# Designing a minibinder for Thermococcus glycerophosphoryl diester phosphodiesterase

Target sequence: MILGHRGVKGPLENTLPAFERAIKHCDGIEFDVRITADGRLVTVHDGAFQAEGGEYSVKSLTYRELLRLHPMGKLIPTVERVLKLRPGLINADLKDIEALIPLLDLLERKKMLERVVISTDVWEWVPIILRECPDCRVGFSITNAMGLFRSLRAGVYSIHVPLDLVGYIGFGGLVALLNLYRKNREVWFWNYKMNEIEIVPKVIGLANAVISDDPLRLKRFIFS

Starting binder: MDEKMKKELIEWLRIVIKFRDDKETERDFNEEIDAVEKGDFERANKVFKEGFKRAREKRERSQ

All structures and binding effects described here are computational predictions, not measurements.

## Mutant 1

Q: Is the binder with K4->A/E8->D/R59->Y predicted to be weaker or stronger than the starting design?

A: Stronger. In the binder's third helix, R59 forms a salt bridge with target D164 and a hydrogen bond to the backbone of target K193. Y59 gives these up, stays against target M194 and bonds to the backbone of target N195. An aromatic ring plausibly suits that methionine, though the edits share the credit. In the first helix, D8 keeps the salt bridge to target R153, which position 4 only grazes before and after. This mutant becomes the baseline.

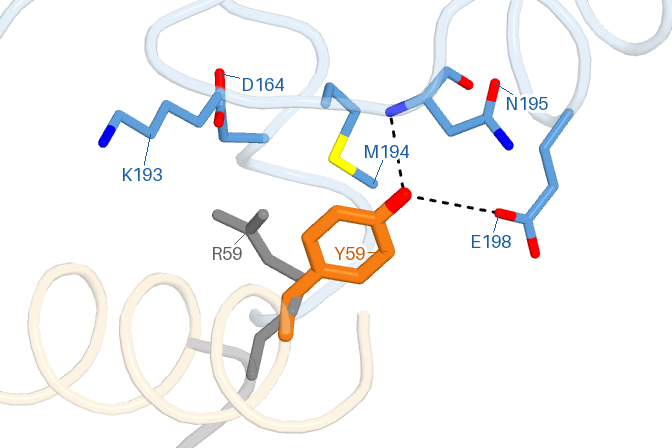
R59->Y near target D164, K193, M194 and N195, with the old side chain gray, the new one orange and target residues blue. These views use one predicted model apiece and draw its polar contacts as dashes; only those that persist from model to model count as bonds in the text.

## Mutant 2

Q: What is the expected affinity change for L9->K/G51->F/F52->L?

A: A large decrease, and the complex cannot be modelled reliably. In the baseline, L9 lies against target F149 and L152, a greasy surface unlikely to welcome lysine's charge. F52 covers target D164, L165, Y168 and Y192, which the smaller leucine may not manage, while a ring replacing G51 could crowd target Y168. The baseline stays.

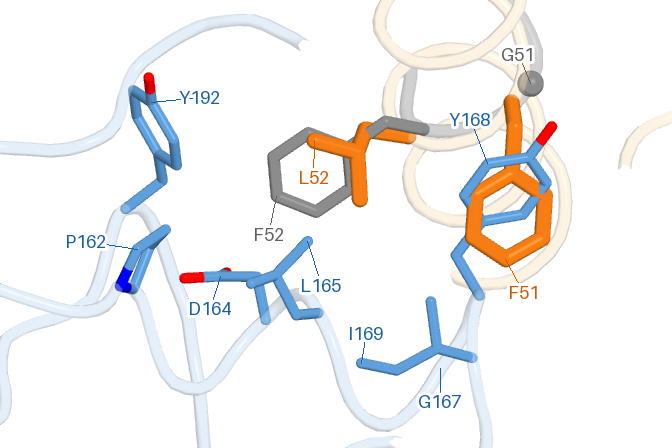
F52->L and G51->F near target D164, L165 and Y168, with the mutant laid onto the baseline's pose.

## Mutant 3

Q: Where does D8->Q/V16->M/V36->L stand relative to the baseline in predicted binding?

A: Far behind, with no dependable binding geometry. Glutamine removes the charge that pairs D8 with target R153. V16 in the first helix meets target I169, and V36 in the second meets target F149. Both replacements remain hydrophobic but are larger, so crowding is a possible cause. None of the edits is kept.

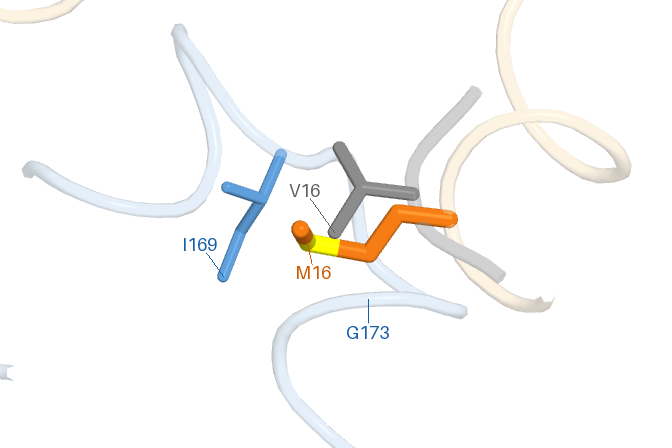
V16->M beside target I169 and G173.

## Mutant 4

Q: Does predicted binding rise after L9->E/F41->Y?

A: No, it falls steeply, and the binder's placement becomes uncertain. Glutamate puts a charge where L9 meets target F149 and L152. Tyrosine adds a hydroxyl to F41, which rests against target M146 and F149 from the third helix. Both edits bring polar groups to nonpolar contacts, where shedding water is probably costly. The baseline is unchanged.

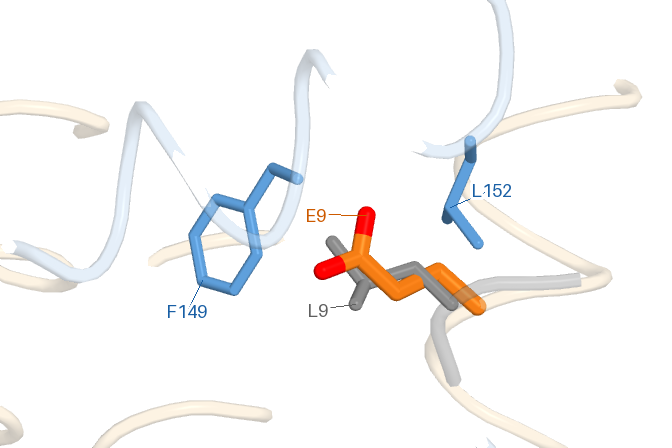
L9->E near target F149 and L152, with the mutant laid onto the baseline's pose.

## Mutant 5

Q: Is E32->R/Y59->S expected to enhance binding to the target?

A: No, it reduces binding greatly, leaving no trustworthy model of the complex. Serine is probably too short to reproduce the contacts of Y59 with target M194 and N195. E32, in the second helix, only brushes target F149, so its contacts say little about what reversing its charge does. Both edits are dropped.

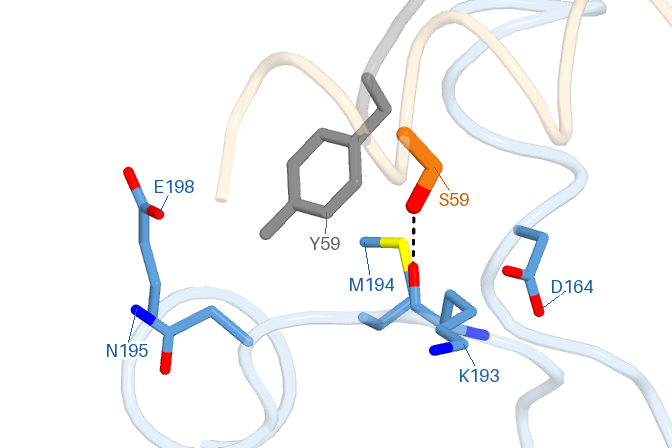
Y59->S near target K193, M194 and N195.

## Mutant 6

Q: Weaker or stronger in the prediction: the binder with N45->A/R56->M?

A: Stronger. In the third helix, R56 lies against target D164 and Y192, whereas M56 meets target D164, G167 and M194. Its flexible, uncharged chain may suit the methionine that Y59 already touches. A45 loses the hydrogen bonds of N45 to the backbone of target A145 and M146, so these appear dispensable.

Elsewhere, binder D2 takes over from D8 as the partner of target R153, M1 gains contact with target R150, and E32 bonds to target Y168. Both edits enter the baseline, their separate effects unknown.

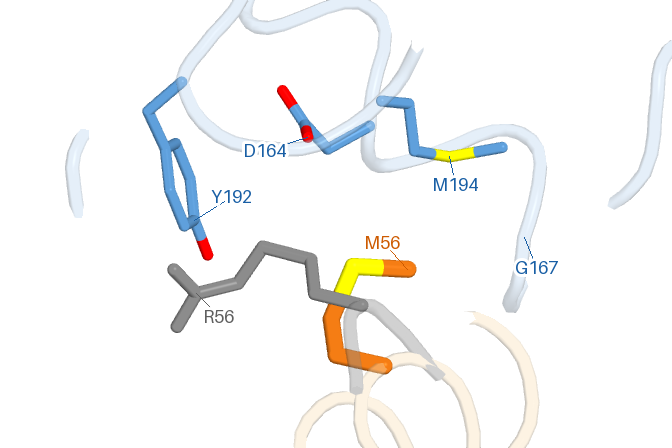
R56->M among target D164, G167, Y192 and M194.

## Mutant 7

Q: How is affinity expected to change with L9->A/D28->L/E32->D?

A: It drops sharply. A9 still touches target F149 but no longer reaches L152. In the second helix, L28 and the shortened D32 both lose their hydrogen bonds to target Y168. Binder R20 gains a bond to that tyrosine's backbone and the R153 salt bridge returns to D8, but Y59 loses its bond to target N195. Thinner hydrophobic cover at position 9 may contribute, since alanine adds no charge. The baseline holds.

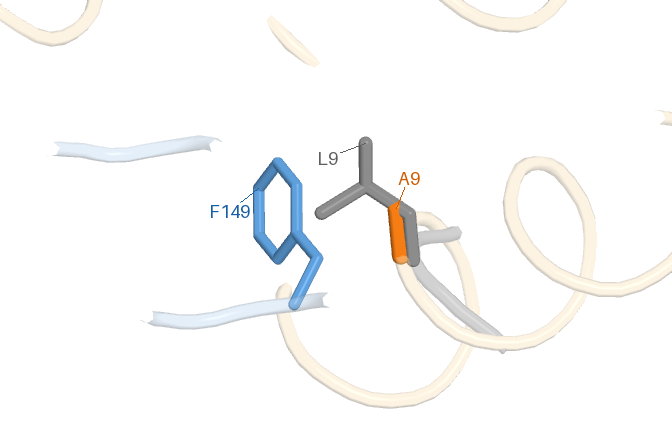
L9->A beside target F149, with the baseline binder laid onto the new pose.

## Mutant 8

Q: Where do the predictions place F41->L/A44->M/G51->Y relative to the baseline?

A: Far behind, without a credible bound arrangement. All three edits lie in the third helix. Leucine removes the ring that F41 sets against target M146. A44 touches target F149 and G51 skims target Y168, and residues so small may leave too little room for methionine and tyrosine. The mutant is set aside.

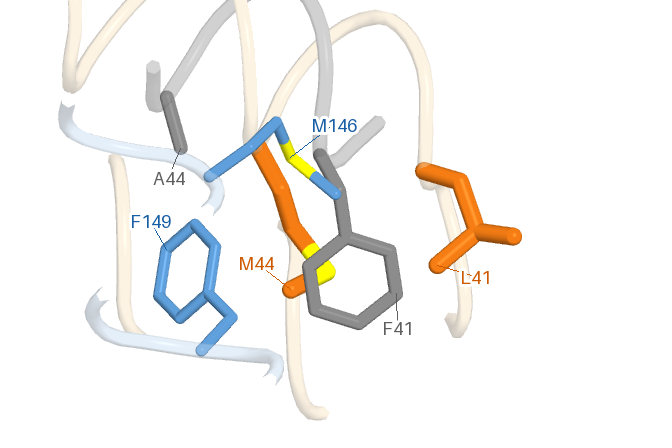
A44->M and F41->L beside target M146 and F149.

## Mutant 9

Q: Does computed binding rise after D8->S/A44->R/E60->Y?

A: No, it falls a long way, and how the binder would sit is unclear. Arginine brings bulk and charge to the spot where A44 meets target F149. Tyrosine cannot keep the salt bridge from E60, late in the third helix, to target K193. D8 only grazes target L180 in this baseline, so it seems a less likely cause. Nothing carries forward.

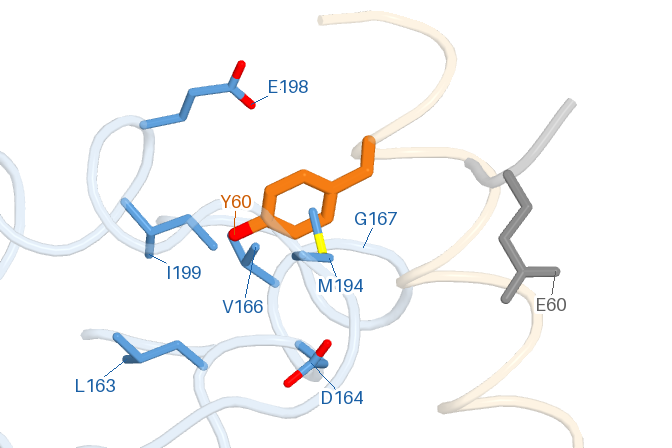
E60->Y near target D164, M194 and E198, with the mutant laid onto the baseline's pose.

## Mutant 10

Q: Does E42->P/A44->L/F48->H enhance predicted binding?

A: No, it reduces binding. F48, in the middle of the third helix, reaches target A145, L148, L165, Y168 and I169. The smaller, more polar H48 touches A145, F149 and Y168 but loses the leucines and isoleucine, suggesting a poorly filled hydrophobic pocket. L44 keeps contact with target F149. P42 loses a faint contact with target M146 and may strain the helix, and binder M1 no longer rests against target F149 and R150. The baseline remains.

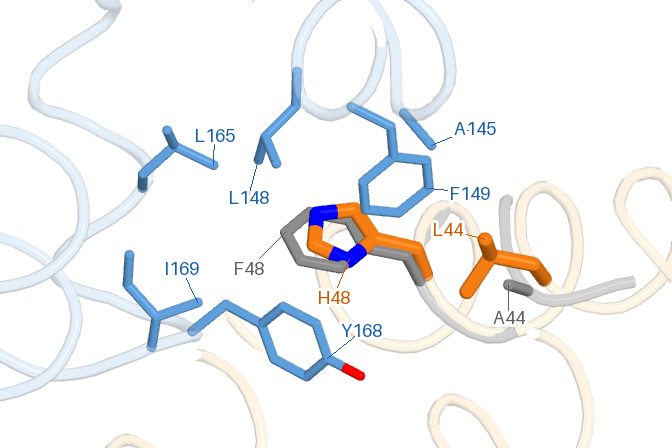
F48->H and A44->L near target A145, L148, F149, L165, Y168 and I169.

## Mutant 11

Q: Is the binder with M5->D/F29->W/F48->V modelled as weaker or stronger?

A: Much weaker, and its docking is unresolved. Aspartate replaces the nonpolar chain that M5 lays against target L152 and R153. Tryptophan enlarges F29, in the second helix, where it meets target Y168 and I169. Valine probably leaves much of the F48 pocket empty. Any of these could contribute, and none is adopted.

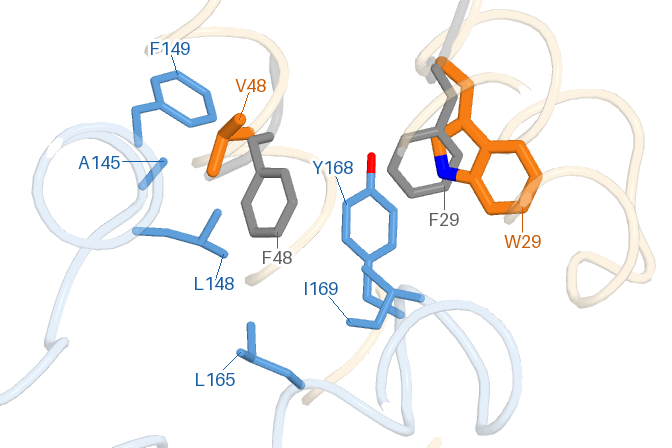
F48->V and F29->W near target L148, L165, Y168 and I169, with the mutant laid onto the baseline's pose.

## Mutant 12

Q: What affinity change is expected for M5->L/E42->Y?

A: None to speak of. L5 touches target L152 and R153 just as methionine does, suggesting that either nonpolar chain serves. Y42 makes fuller contact with target M146 than glutamate does, and binder M1 also reaches that residue, but the added contact brings no clear predicted gain. The baseline keeps M5 and E42.

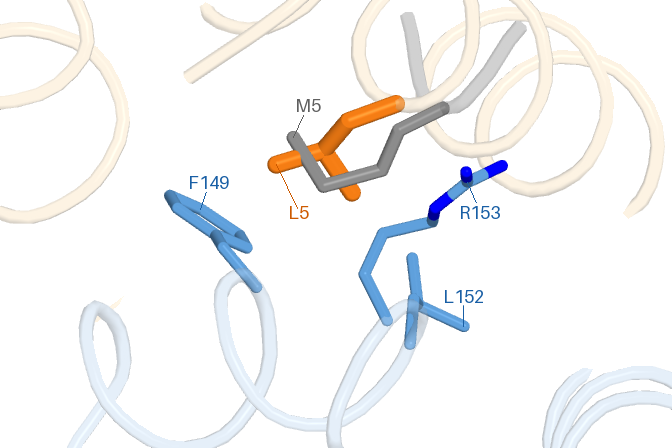
M5->L beside target F149, L152 and R153.

## Mutant 13

Q: Where does F41->N/A45->L/Y59->E stand against the baseline in computed binding?

A: Well behind, by a large margin and with no reliable placement. Polar side chains replace the rings at two target methionines: F41 at M146 and Y59 at M194. Glutamate may also be repelled by target D164. Leucine adds bulk where A45 sits close to target A145, M146 and F149. All three edits are discarded.

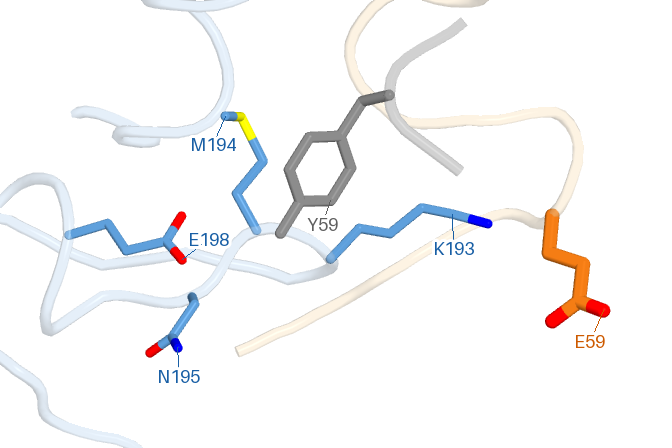
Y59->E near target M194, N195 and E198, with the mutant laid onto the baseline's pose.

## Mutant 14

Q: Is binding predicted to rise after D8->E/F48->I/Y59->K?

A: No, it falls heavily, and the modelled complex is doubtful. Isoleucine is hydrophobic but probably lacks the reach of F48 across target L148, L165 and I169. Lysine removes the ring beside target M194. E8 merely restores the starting residue at a position now making little contact, so the other edits are likelier causes. The baseline stands.

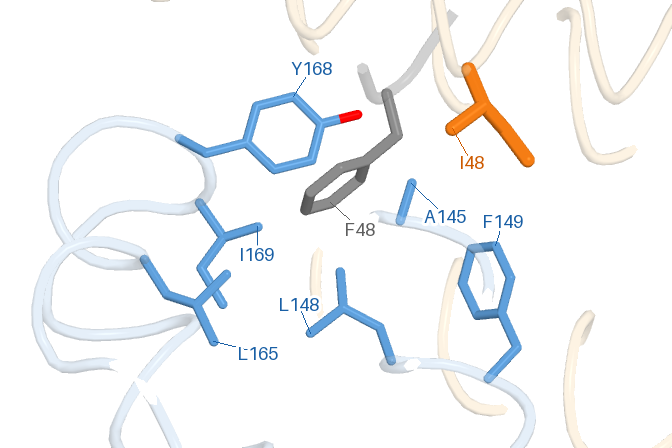
F48->I among target A145, L148, L165, Y168 and I169.

## Mutant 15

Q: Does E32->K/E42->R/F52->M enhance binding in the predictions?

A: No, it reduces binding, although the contacts barely explain why. K32 still bonds to target Y168, M52 touches target D164, L165 and Y168 as F52 does, and R42 loses only a slight contact with target M146. Methionine may fit less snugly than a flat ring, or the two charge reversals may be unfavorable. The edits are not retained.

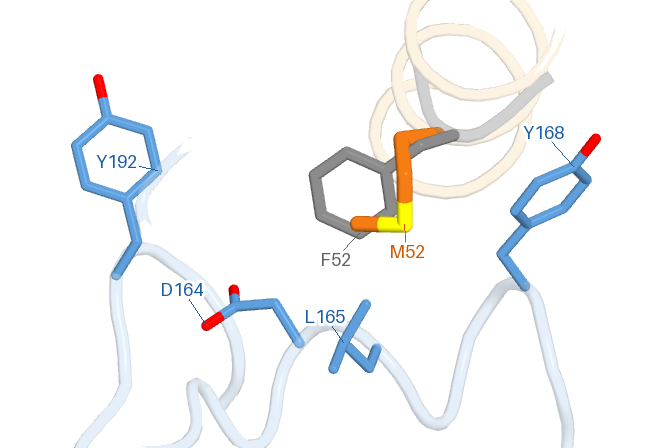
F52->M beside target D164, L165, Y168 and Y192.

## Mutant 16

Q: Weaker or stronger, as computed: the binder with F19->L/T25->I/K49->D?

A: Stronger. K49, in the third helix, has no lasting target contact, whereas D49 rests against target A145 and bonds to its backbone. Aspartate is well suited to accepting a bond from an exposed backbone NH. L19 keeps the first helix's contact with target G172, and I25, in the second, offers target Y168 a more hydrophobic neighbor than threonine.

Binder A45 settles against target A145 and M146, and R20 bonds to the backbone of target Y168. Meanwhile, D28, E32 and Y59 lose their hydrogen bonds to the target. No single edit can be credited, and all three join the baseline.

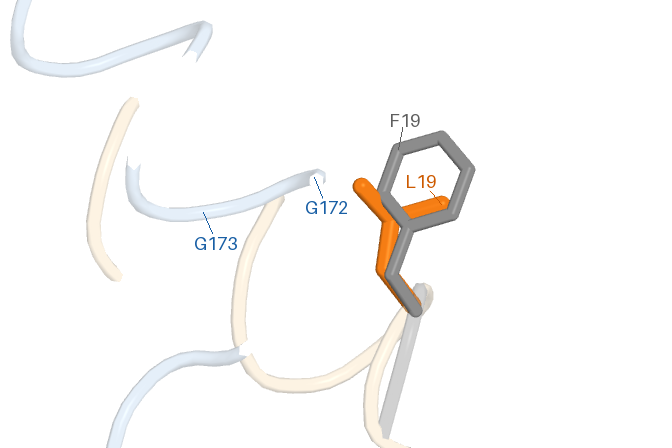
F19->L beside target G172 and G173.

## Mutant 17

Q: What is the expected affinity change for M1->Y/F48->V?

A: A decrease. V48 touches target A145 and F149 but loses L148, L165, Y168 and I169, again suggesting an underfilled pocket. At the binder's N-terminal loop, M1 rests against target F149 and R150, while Y1 only skims M146 and R150. A new contact between binder F41 and target F149 does not appear to compensate. The baseline is kept.

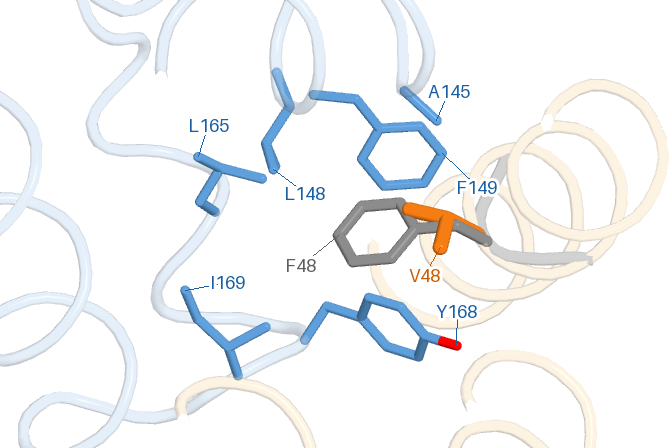
F48->V among target A145, L148, F149, L165, Y168 and I169.

## What this target wants from a binder

The best design is mutant 16, which carries K4->A/E8->D/F19->L/T25->I/N45->A/K49->D/R56->M/R59->Y. It is predicted to bind far better than the starting design, with a confidently modelled interface.

Final binder: MDEAMKKDLIEWLRIVIKLRDDKEIERDFNEEIDAVEKGDFERAAKVFDEGFKRAMEKYERSQ

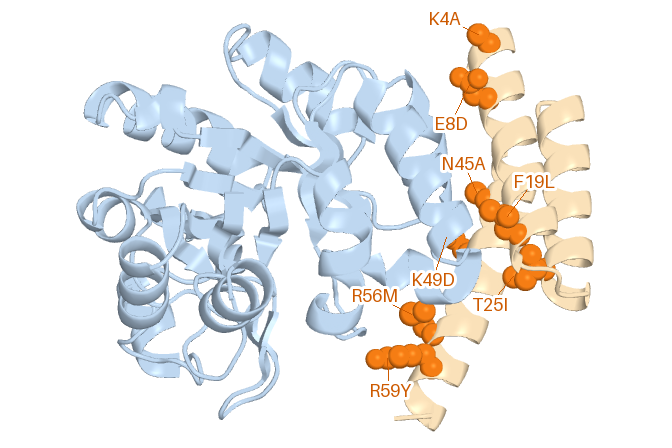
The final complex, with the target pale blue, the binder pale orange and side chains that differ from the start as orange spheres.

The predictions favor broad hydrophobic cover of the target's helices, though every mutant combines edits, so preferences at single positions are inferences. Binder F48 fills the pocket among target L148, L165, Y168 and I169, with F52 beside it. F41 covers target M146, and L9 covers F149 and L152. Every mutant altering one of these binder residues is predicted to bind less well. Binder W12, never varied, spans target L148, I169, A176, L177 and L180.

Around that core, the predictions favor methionine or leucine at binder position 5, small residues at 44, 45 and 51, and M56 and Y59 against target M194. Polar contacts complete the interface: binder D2 with target R153, E60 with K193, D49 with the backbone of A145, and R20 with the backbone of Y168.

They argue against charging or shrinking L9, replacing the rings at 41, 48, 52 and 59, or adding bulk at 44 and 51. Individual hydrogen bonds and salt bridges seem more negotiable, since each predicted improvement gives some up while keeping the hydrophobic core.